# Designing a nanobody against PrtN

The target was the phage-related pyocin activator protein PrtN from Neisseriales.

Target sequence: MSRTAFLLMAQYEKPLIPLESAAADFLGISARLAKERAAAGTLPFPTMRLADSQKAPRLVHVDDLAKWIDETREDARKQWERSQV

Starting nanobody, numbered sequentially along the chain: QVQLVESGGGLVQAGDSLRLSCAASGLTVNKYHMGWFRQAPGREREFVASIFPGSNYTYGTDSVKGRFAISRDNAKNTMYLQMNSLKPEDTAVYYCAAVDRSAGLYSTIYWGQGTQVTVSS

Backbone model:
Amino acid sequence: MSRTAFLLMAQYEKPLIPLESAAADFLGISARLAKERAAAGTLPFPTMRLADSQKAPRLVHVDDLAKWIDETREDARKQWERSQV
Amino acid sequence: QVQLVESGGGLVQAGDSLRLSCAASGLTVNKYHMGWFRQAPGREREFVASIFPGSNYTYGTDSVKGRFAISRDNAKNTMYLQMNSLKPEDTAVYYCAAVDRSAGLYSTIYWGQGTQVTVSS
């Protein structure tokens, strides 16, 4: 668990974030597209439902979101370093 | 100016309990997302538990669930970590942390100086 996950919990006030919120804030896509990508398995983080129902909201755990954010940050830092002489 | 001061650490035996305190000044603990981290020698600082502003909702890492409980006393502006059934692997410096929610991931994390907890077998 990273300090990114601690900050995400501070921002969202919960450890399970609605997919729509995470998608808007970090991917800049609509709720509809987020649901389509979740069903297709093409989001950069896993999602889940807590109930066995198609009406249950899709959620993202702060640990999974933080892992993706931290990995993306490290990849960006490495690419930036390669572009510096 | 924000200041966080931990206390209550010490040397104990496996199975014992300790209660850590984090006294805050320059912020109101009920309005900040507050938490505990710990750092064992040679390891990175790791999250232990947090308590959400304006509520009694808490979140803790799996390794401490059922053994550690985080709480706060708004009148004393103090956060606590009750540590029960302590194990040698709980040996670490424990830090309290506070986050201003206004800037998301770019928010400042305020850290205390840390308090040593040592659990002997």
């Amino acid at each position: 668990m990273s300090r990114t996950a601690f900050l995400l919990m501070a921002q969202y006030e919960k450890p399970l974030i609605p997919l729509e919120s995470a998608a808007a804030d970090f991917l800049g896509i609509s709720a509809r597209l987020a649901k389509e990508r979740a069903a297709a398995g093409t989001l950069p983080f896993p999602t889940m439902r807590l109930a066995d129902s198609q009406k249950a909201p899709r959620l993202v755990h702060v640990d999974d979101l933080a892992k993706w954010i931290d990995e993306t940050r490290e990849d960006a830092r490495k690419q930036w370093e390669r572009s510096q002489v | 100016q924000v200041q966080l001061v931990e206390s209550g650490g010490g040397l104990v035996q496996a199975g014992d309990s300790l209660r850590l305190s984090c006294a805050a000044s320059g912020l109101t603990v009920n309005k900040y997302h507050m938490g505990w981290f710990r750092q064992a020698p040679g390891r990175e600082r790791e999250f232990v538990a947090s308590i959400f502003p304006g509520s009694n909702y808490t979140y803790g890492t799996d390794s401490v669930k059922g053994r550690f409980a985080i709480s706060r006393d708004n009148a004393k502006n103090t956060m606590y970590l009750q540590m029960n059934s302590l194990k040698p692997e709980d040996t670490a410096v424990y830090y309290c942390a506070a986050v201003d929610r206004s800037a998301g991931l770019y928010s400042t994390i305020y850290w205390g100086q840390g308090t040593q907890v040592t659990v002997s077998s």

Every structure and every effect on binding described here came from computation, and none was measured.

## 1. H33→F

We begin in CDR1 with H33→F, which was computed to be neutral. Histidine had rested against the target's F6, M9 and A10, and phenylalanine covered the same nonpolar patch, while the binder's S50 lost touch with F6. Either ring apparently served here. The starting design remained the template, our running best.

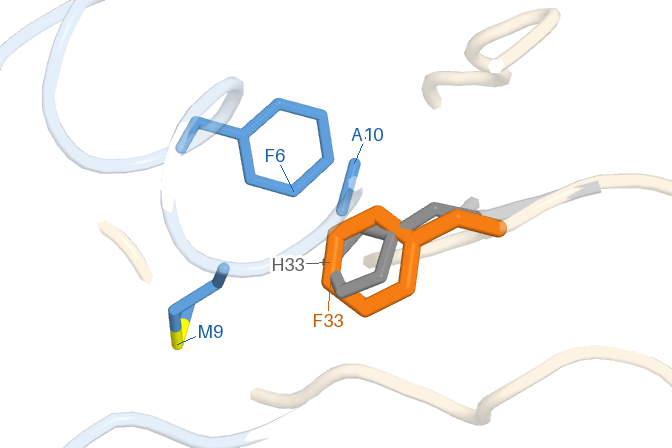
H33→F beside target F6, M9 and A10, with the old side chain gray, the new one orange and target residues blue. Dashes in these pictures mark polar contacts in a single prediction; the discussion ignores those that don't recur across predictions.

## 2. S107→E

Next came S107→E in CDR3, also computed to be neutral. Serine had only grazed the target's L7. The mutant could not be docked reliably, so we cannot say where the new negative charge went. The template stayed.

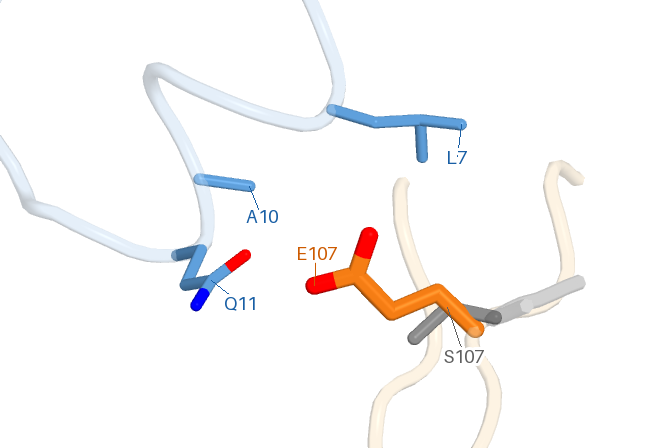
S107→E with target L7, A10 and Q11.

## 3. L105→A

For L105→A in CDR3, the computed effect was negligible. That may surprise you, because leucine had lain against the target's L7, L8 and F26, and the short alanine made no lasting contact. The binder's R101 also gave up its salt bridge to target E13 and met Q11. The contacts do not explain why these losses cost so little. Leucine was kept.

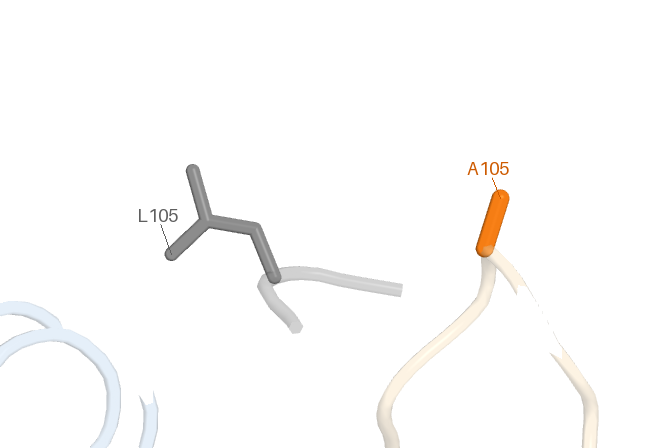
L105→A, with the old binder laid onto the new pose and no target residue near enough to draw.

## 4. G35→S, Y59→K, L105→I

This mutant combined G35→S in CDR1, Y59→K in CDR2 and L105→I in CDR3, and was computed to be unfavorable. In the template, G35 skimmed the target's F6, Y59 covered M1, M9 and P15 while hydrogen-bonding to H61, and L105 met L7, L8 and F26. Lysine may have been a poor substitute for that aromatic ring, but without a trustworthy pose we cannot assign blame. None was kept.

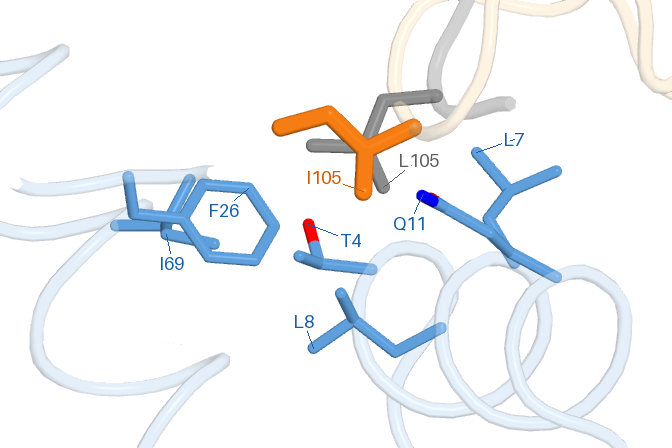
L105→I with target T4, L7, L8, Q11, F26 and I69.

## 5. H33→F, P53→L, G54→N

Together, H33→F in CDR1 and P53→L and G54→N in CDR2 were computed to be strongly favorable. F33 covered the target's F6, M9 and A10, as histidine had. P53 and G54 had made no stable contact, whereas L53 and N54 each formed a backbone hydrogen bond to target E13, and the leucine also leaned on it. Elsewhere, the binder's F52 reached P15 and S107 made a backbone hydrogen bond to R3, although S50 left F6.

Since H33→F alone had been neutral, the CDR2 pair probably mattered. Proline has no backbone NH to donate, so replacing it may have let the loop engage the glutamate. All three mutations entered the template.

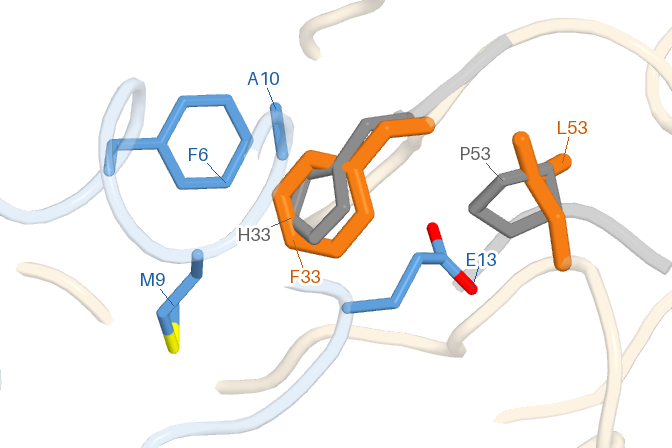
H33→F and P53→L with target F6, M9, A10 and E13.

## 6. A103→S, Y106→F, S107→L

The CDR3 mutations A103→S, Y106→F and S107→L were computed to be strongly unfavorable as a set. Position 103 stayed clear of the target, and position 106 lost its faint touch on R3. L107 traded serine's backbone hydrogen bond to R3 for contact with L7. Meanwhile, the binder's L105 left L7 and L8, and L53 lost its bond to E13, though Y59 picked up M1. The disturbance thus seemed to spread beyond CDR3, and the template was unchanged.

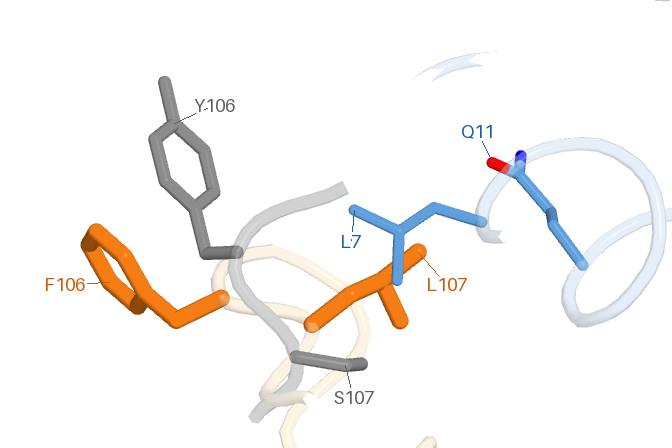
S107→L and Y106→F with target L7 and Q11.

## 7. G35→D, N54→T, Y106→R

With G35→D in CDR1, N54→T in CDR2 and Y106→R in CDR3, the computed effect was strongly unfavorable. G35 had sat just beside the target's F6, N54 had bonded to E13, and Y106 had brushed R3. An acid next to a phenyl ring, or an arginine next to another arginine, could be costly, but no dependable pose emerged to support either idea. All three were dropped.

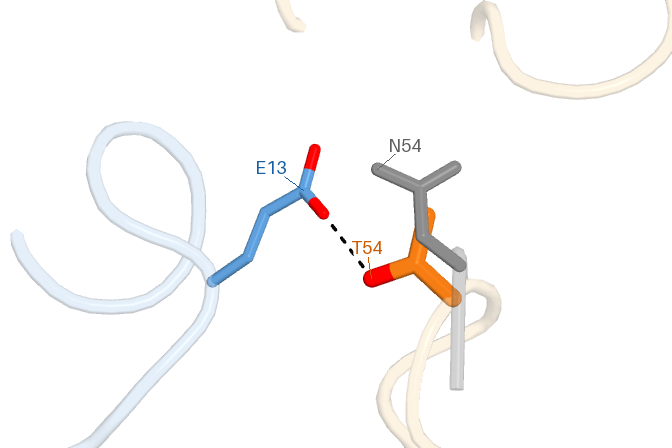
N54→T with target E13.

## 8. L53→F, Y59→W, Y106→F

The aromatic substitutions L53→F and Y59→W in CDR2, with Y106→F in CDR3, were computed to be highly unfavorable. F53 lost leucine's hold on the target's E13, and F106 no longer brushed R3. W59 kept M9 and P15 and added M1, but lacked tyrosine's hydrogen bond to H61. The binder's N54 and R101 also lost their bonds to E13 and the A10 backbone, respectively. Larger rings apparently could not make up for these polar links, and the template stood.

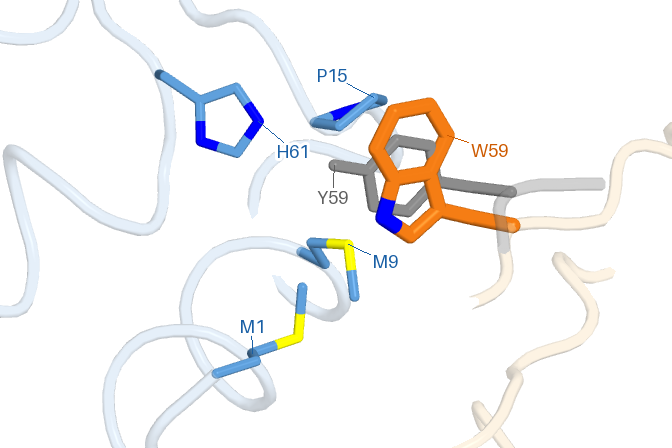
Y59→W with target M1, M9, P15 and H61.

## 9. Y106→F

On its own, Y106→F in CDR3 was computed to be neutral. Both rings only skimmed the target's R3, so the hydroxyl seemed dispensable. This suggests that the other mutations drove the losses in mutants 6 and 8. Tyrosine stayed.

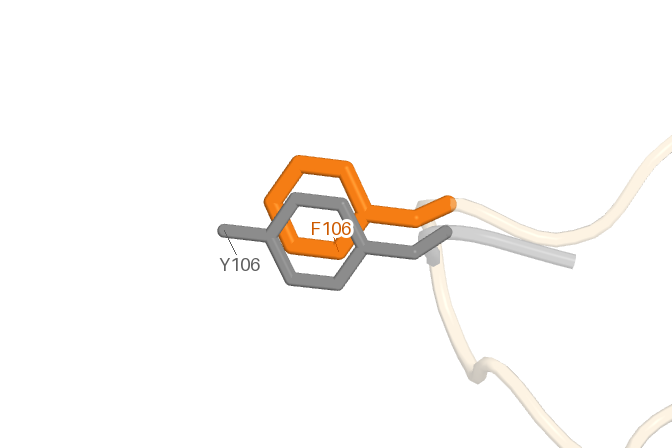
Y106→F, with no target residue near enough to draw.

## 10. S107→L

Taken singly, S107→L in CDR3 was computed to be unfavorable. The backbone hydrogen bond to the target's R3 disappeared, and leucine found no stable partner. The binder's L105 also came away from L7, L8 and F26, while Y59 gained M1. A side chain can affect a backbone bond by shifting its loop, which may be what happened here. Serine was retained.

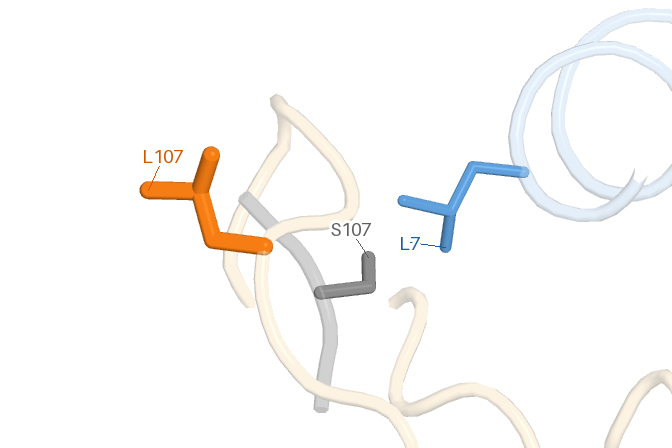
S107→L with target L7.

## 11. L105→N

Staying in CDR3, L105→N was computed to be unfavorable. The polar asparagine abandoned the target's hydrophobic L7, L8 and F26. The binder's S107 lost its bond to R3, though Y59 again gained M1. Alanine had shed the same packing without penalty in the starting design, which lacked that S107 bond, so the cost may have come from unsettling the loop. The template did not change.

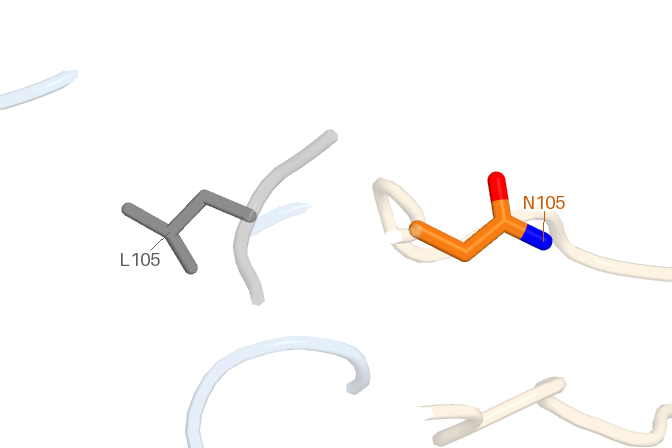
L105→N, with the old binder laid onto the new pose and no target residue near enough to draw.

## 12. Y57→E

Back in CDR2, Y57→E was computed to be favorable. Tyrosine had by now only a marginal contact with the target's P15, and glutamate had no persistent contact at all. A charged side chain suits a solvent-exposed edge, but the contacts do not account for the gain. This mutant became the template.

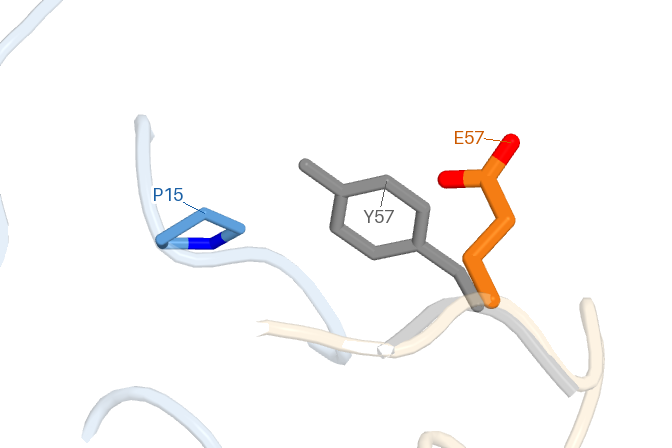
Y57→E with target P15.

## 13. N30→S, L53→A, S107→E

Combining N30→S in CDR1, L53→A in CDR2 and S107→E in CDR3 was computed to be strongly unfavorable. Position 30 remained off the target. A53 preserved the backbone bond to target E13 but no longer rested against it, though the binder's N54 now did. E107 exchanged the R3 bond for contact with L7, and the binder's L105 withdrew from T4, L7 and L8. Either loop could have caused the decline, and none of these mutations was adopted.

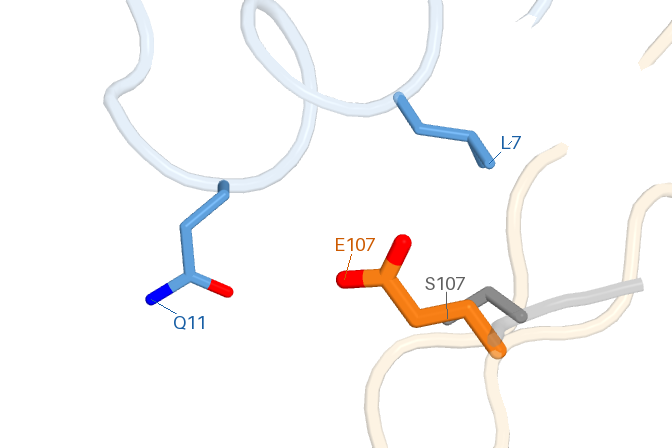
S107→E with target L7 and Q11.

## 14. L53→Y

The single CDR2 mutation L53→Y was computed to be unfavorable. Tyrosine still lay against the target's E13 but lost the backbone hydrogen bond. The binder's N54 gained a hydrogen bond to E13, and L105 slipped off T4. Phenylalanine at 53 had also lacked the backbone bond, so a bulky ring may hold this loop out of position. Leucine remained.

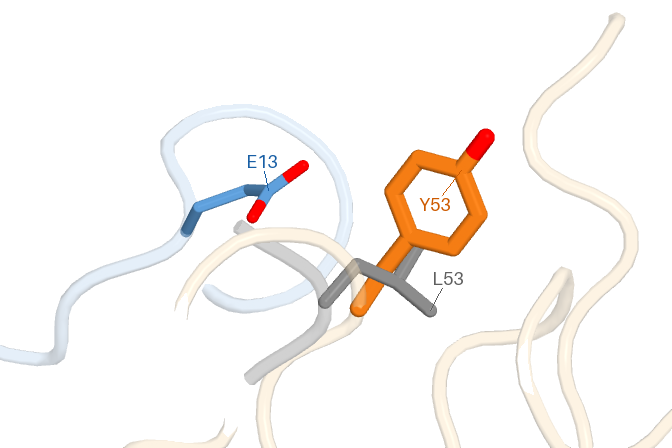
L53→Y with target E13.

## 15. F33→H, L53→P, A103→G

The reversions F33→H in CDR1 and L53→P in CDR2, joined by A103→G in CDR3, were computed to be highly unfavorable. H33 kept the target's F6, M9 and A10, and position 103 still touched nothing steadily. Proline, however, lost E13, and so did the binder's N54, while F52 left P15 and V99 left A10. Asparagine at 54 thus seemed insufficient beside a proline, although this mutant did not isolate that effect. We kept the template.

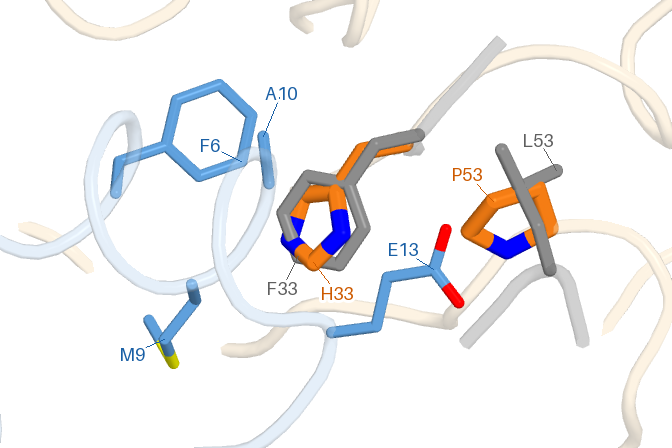
F33→H and L53→P with target F6, M9, A10 and E13.

## 16. L105→F

For L105→F in CDR3, the computed result was unfavorable. Leucine in this template met the target's T4, L7, L8 and F26 and made a backbone hydrogen bond to R3. Phenylalanine kept T4, L7 and L8 but lost F26 and the bond, and the binder's S107 released R3 too. As with asparagine, the loop's hold on R3 may have been what mattered. The mutation was discarded.

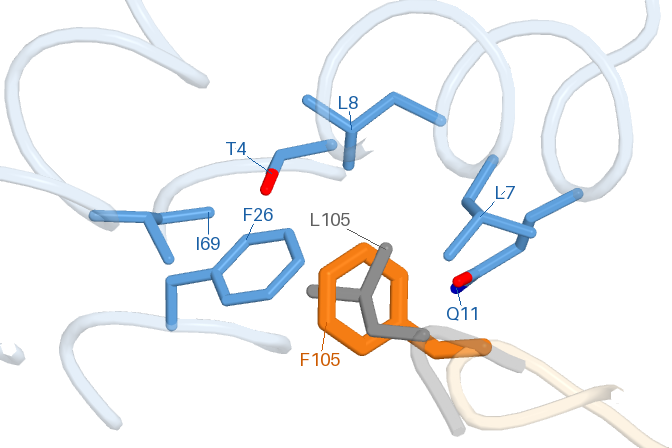
L105→F with target T4, L7, L8, Q11, F26 and I69.

## 17. F33→W, F52→M, R101→N

The set of F33→W in CDR1, F52→M in CDR2 and R101→N in CDR3 was computed to be strongly unfavorable. F33 had covered the target's F6, M9 and A10, and F52 had spanned M9, E13, K14 and P15. R101 had lain along A10 and E13, hydrogen-bonding to the A10 backbone. Crowding by tryptophan, loss of a flat ring and a shorter reach at 101 were all plausible causes, but the pose was too uncertain to tell. The template was left as it was.

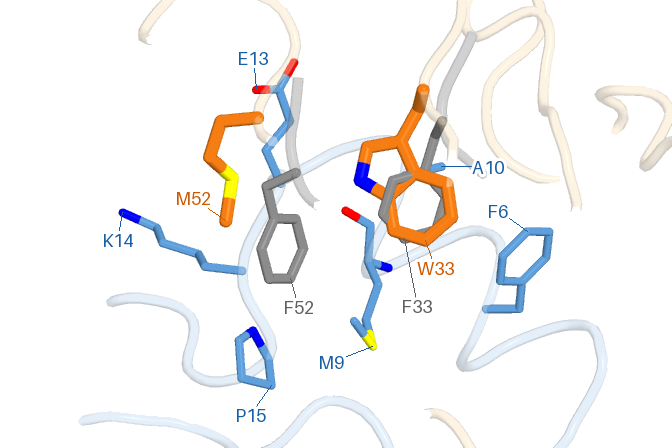
F33→W and F52→M with target F6, M9, A10, E13, K14 and P15.

## What PrtN wants from a binder

The best design was mutant 12, carrying H33→F, P53→L, G54→N and Y57→E. It was computed to be far more favorable than the start, with moderate confidence in its modelled interface.

Final sequence: QVQLVESGGGLVQAGDSLRLSCAASGLTVNKYFMGWFRQAPGREREFVASIFLNSNETYGTDSVKGRFAISRDNAKNTMYLQMNSLKPEDTAVYYCAAVDRSAGLYSTIYWGQGTQVTVSS

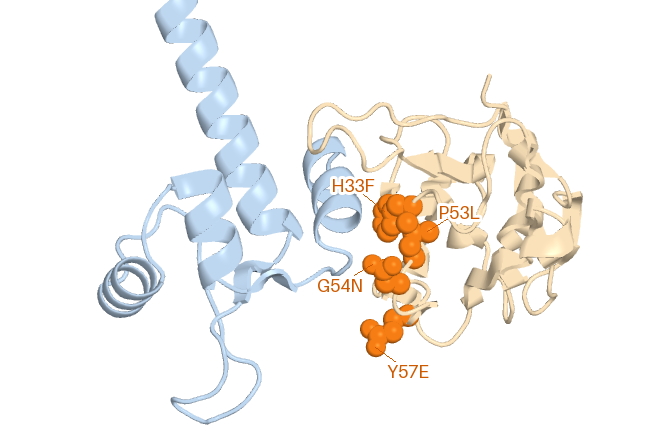
The final complex, with the target pale blue, the binder pale orange and side chains that differ from the start as orange spheres.

The predictions favored a nonpolar surface against the target's helical F6, L7, M9 and A10. The binder supplied it through F33, framework F37 and F47, and CDR3's A97, V99 and I109, though of these only position 33 was varied.

Around the target's E13, they favored leucine at 53 and asparagine at 54, both making backbone hydrogen bonds. Nearby, the binder's F52 and Y59 laid rings against M9 and P15, Y59 bonded to H61, and R101 reached the A10 backbone. These three were replaced only in combinations, so their individual worth remained uncertain. At the peripheral position 57, glutamate was preferred to tyrosine.

In CDR3, the predictions favored leucine at 105 against the target's L7, L8 and F26, and a small serine at 107, both with backbone bonds to R3. They argued against tyrosine and probably proline at 53, asparagine or phenylalanine at 105, and leucine at 107. In the models, extra bulk was generally a poor trade when it cost the loops their hydrogen bonds to E13 or R3.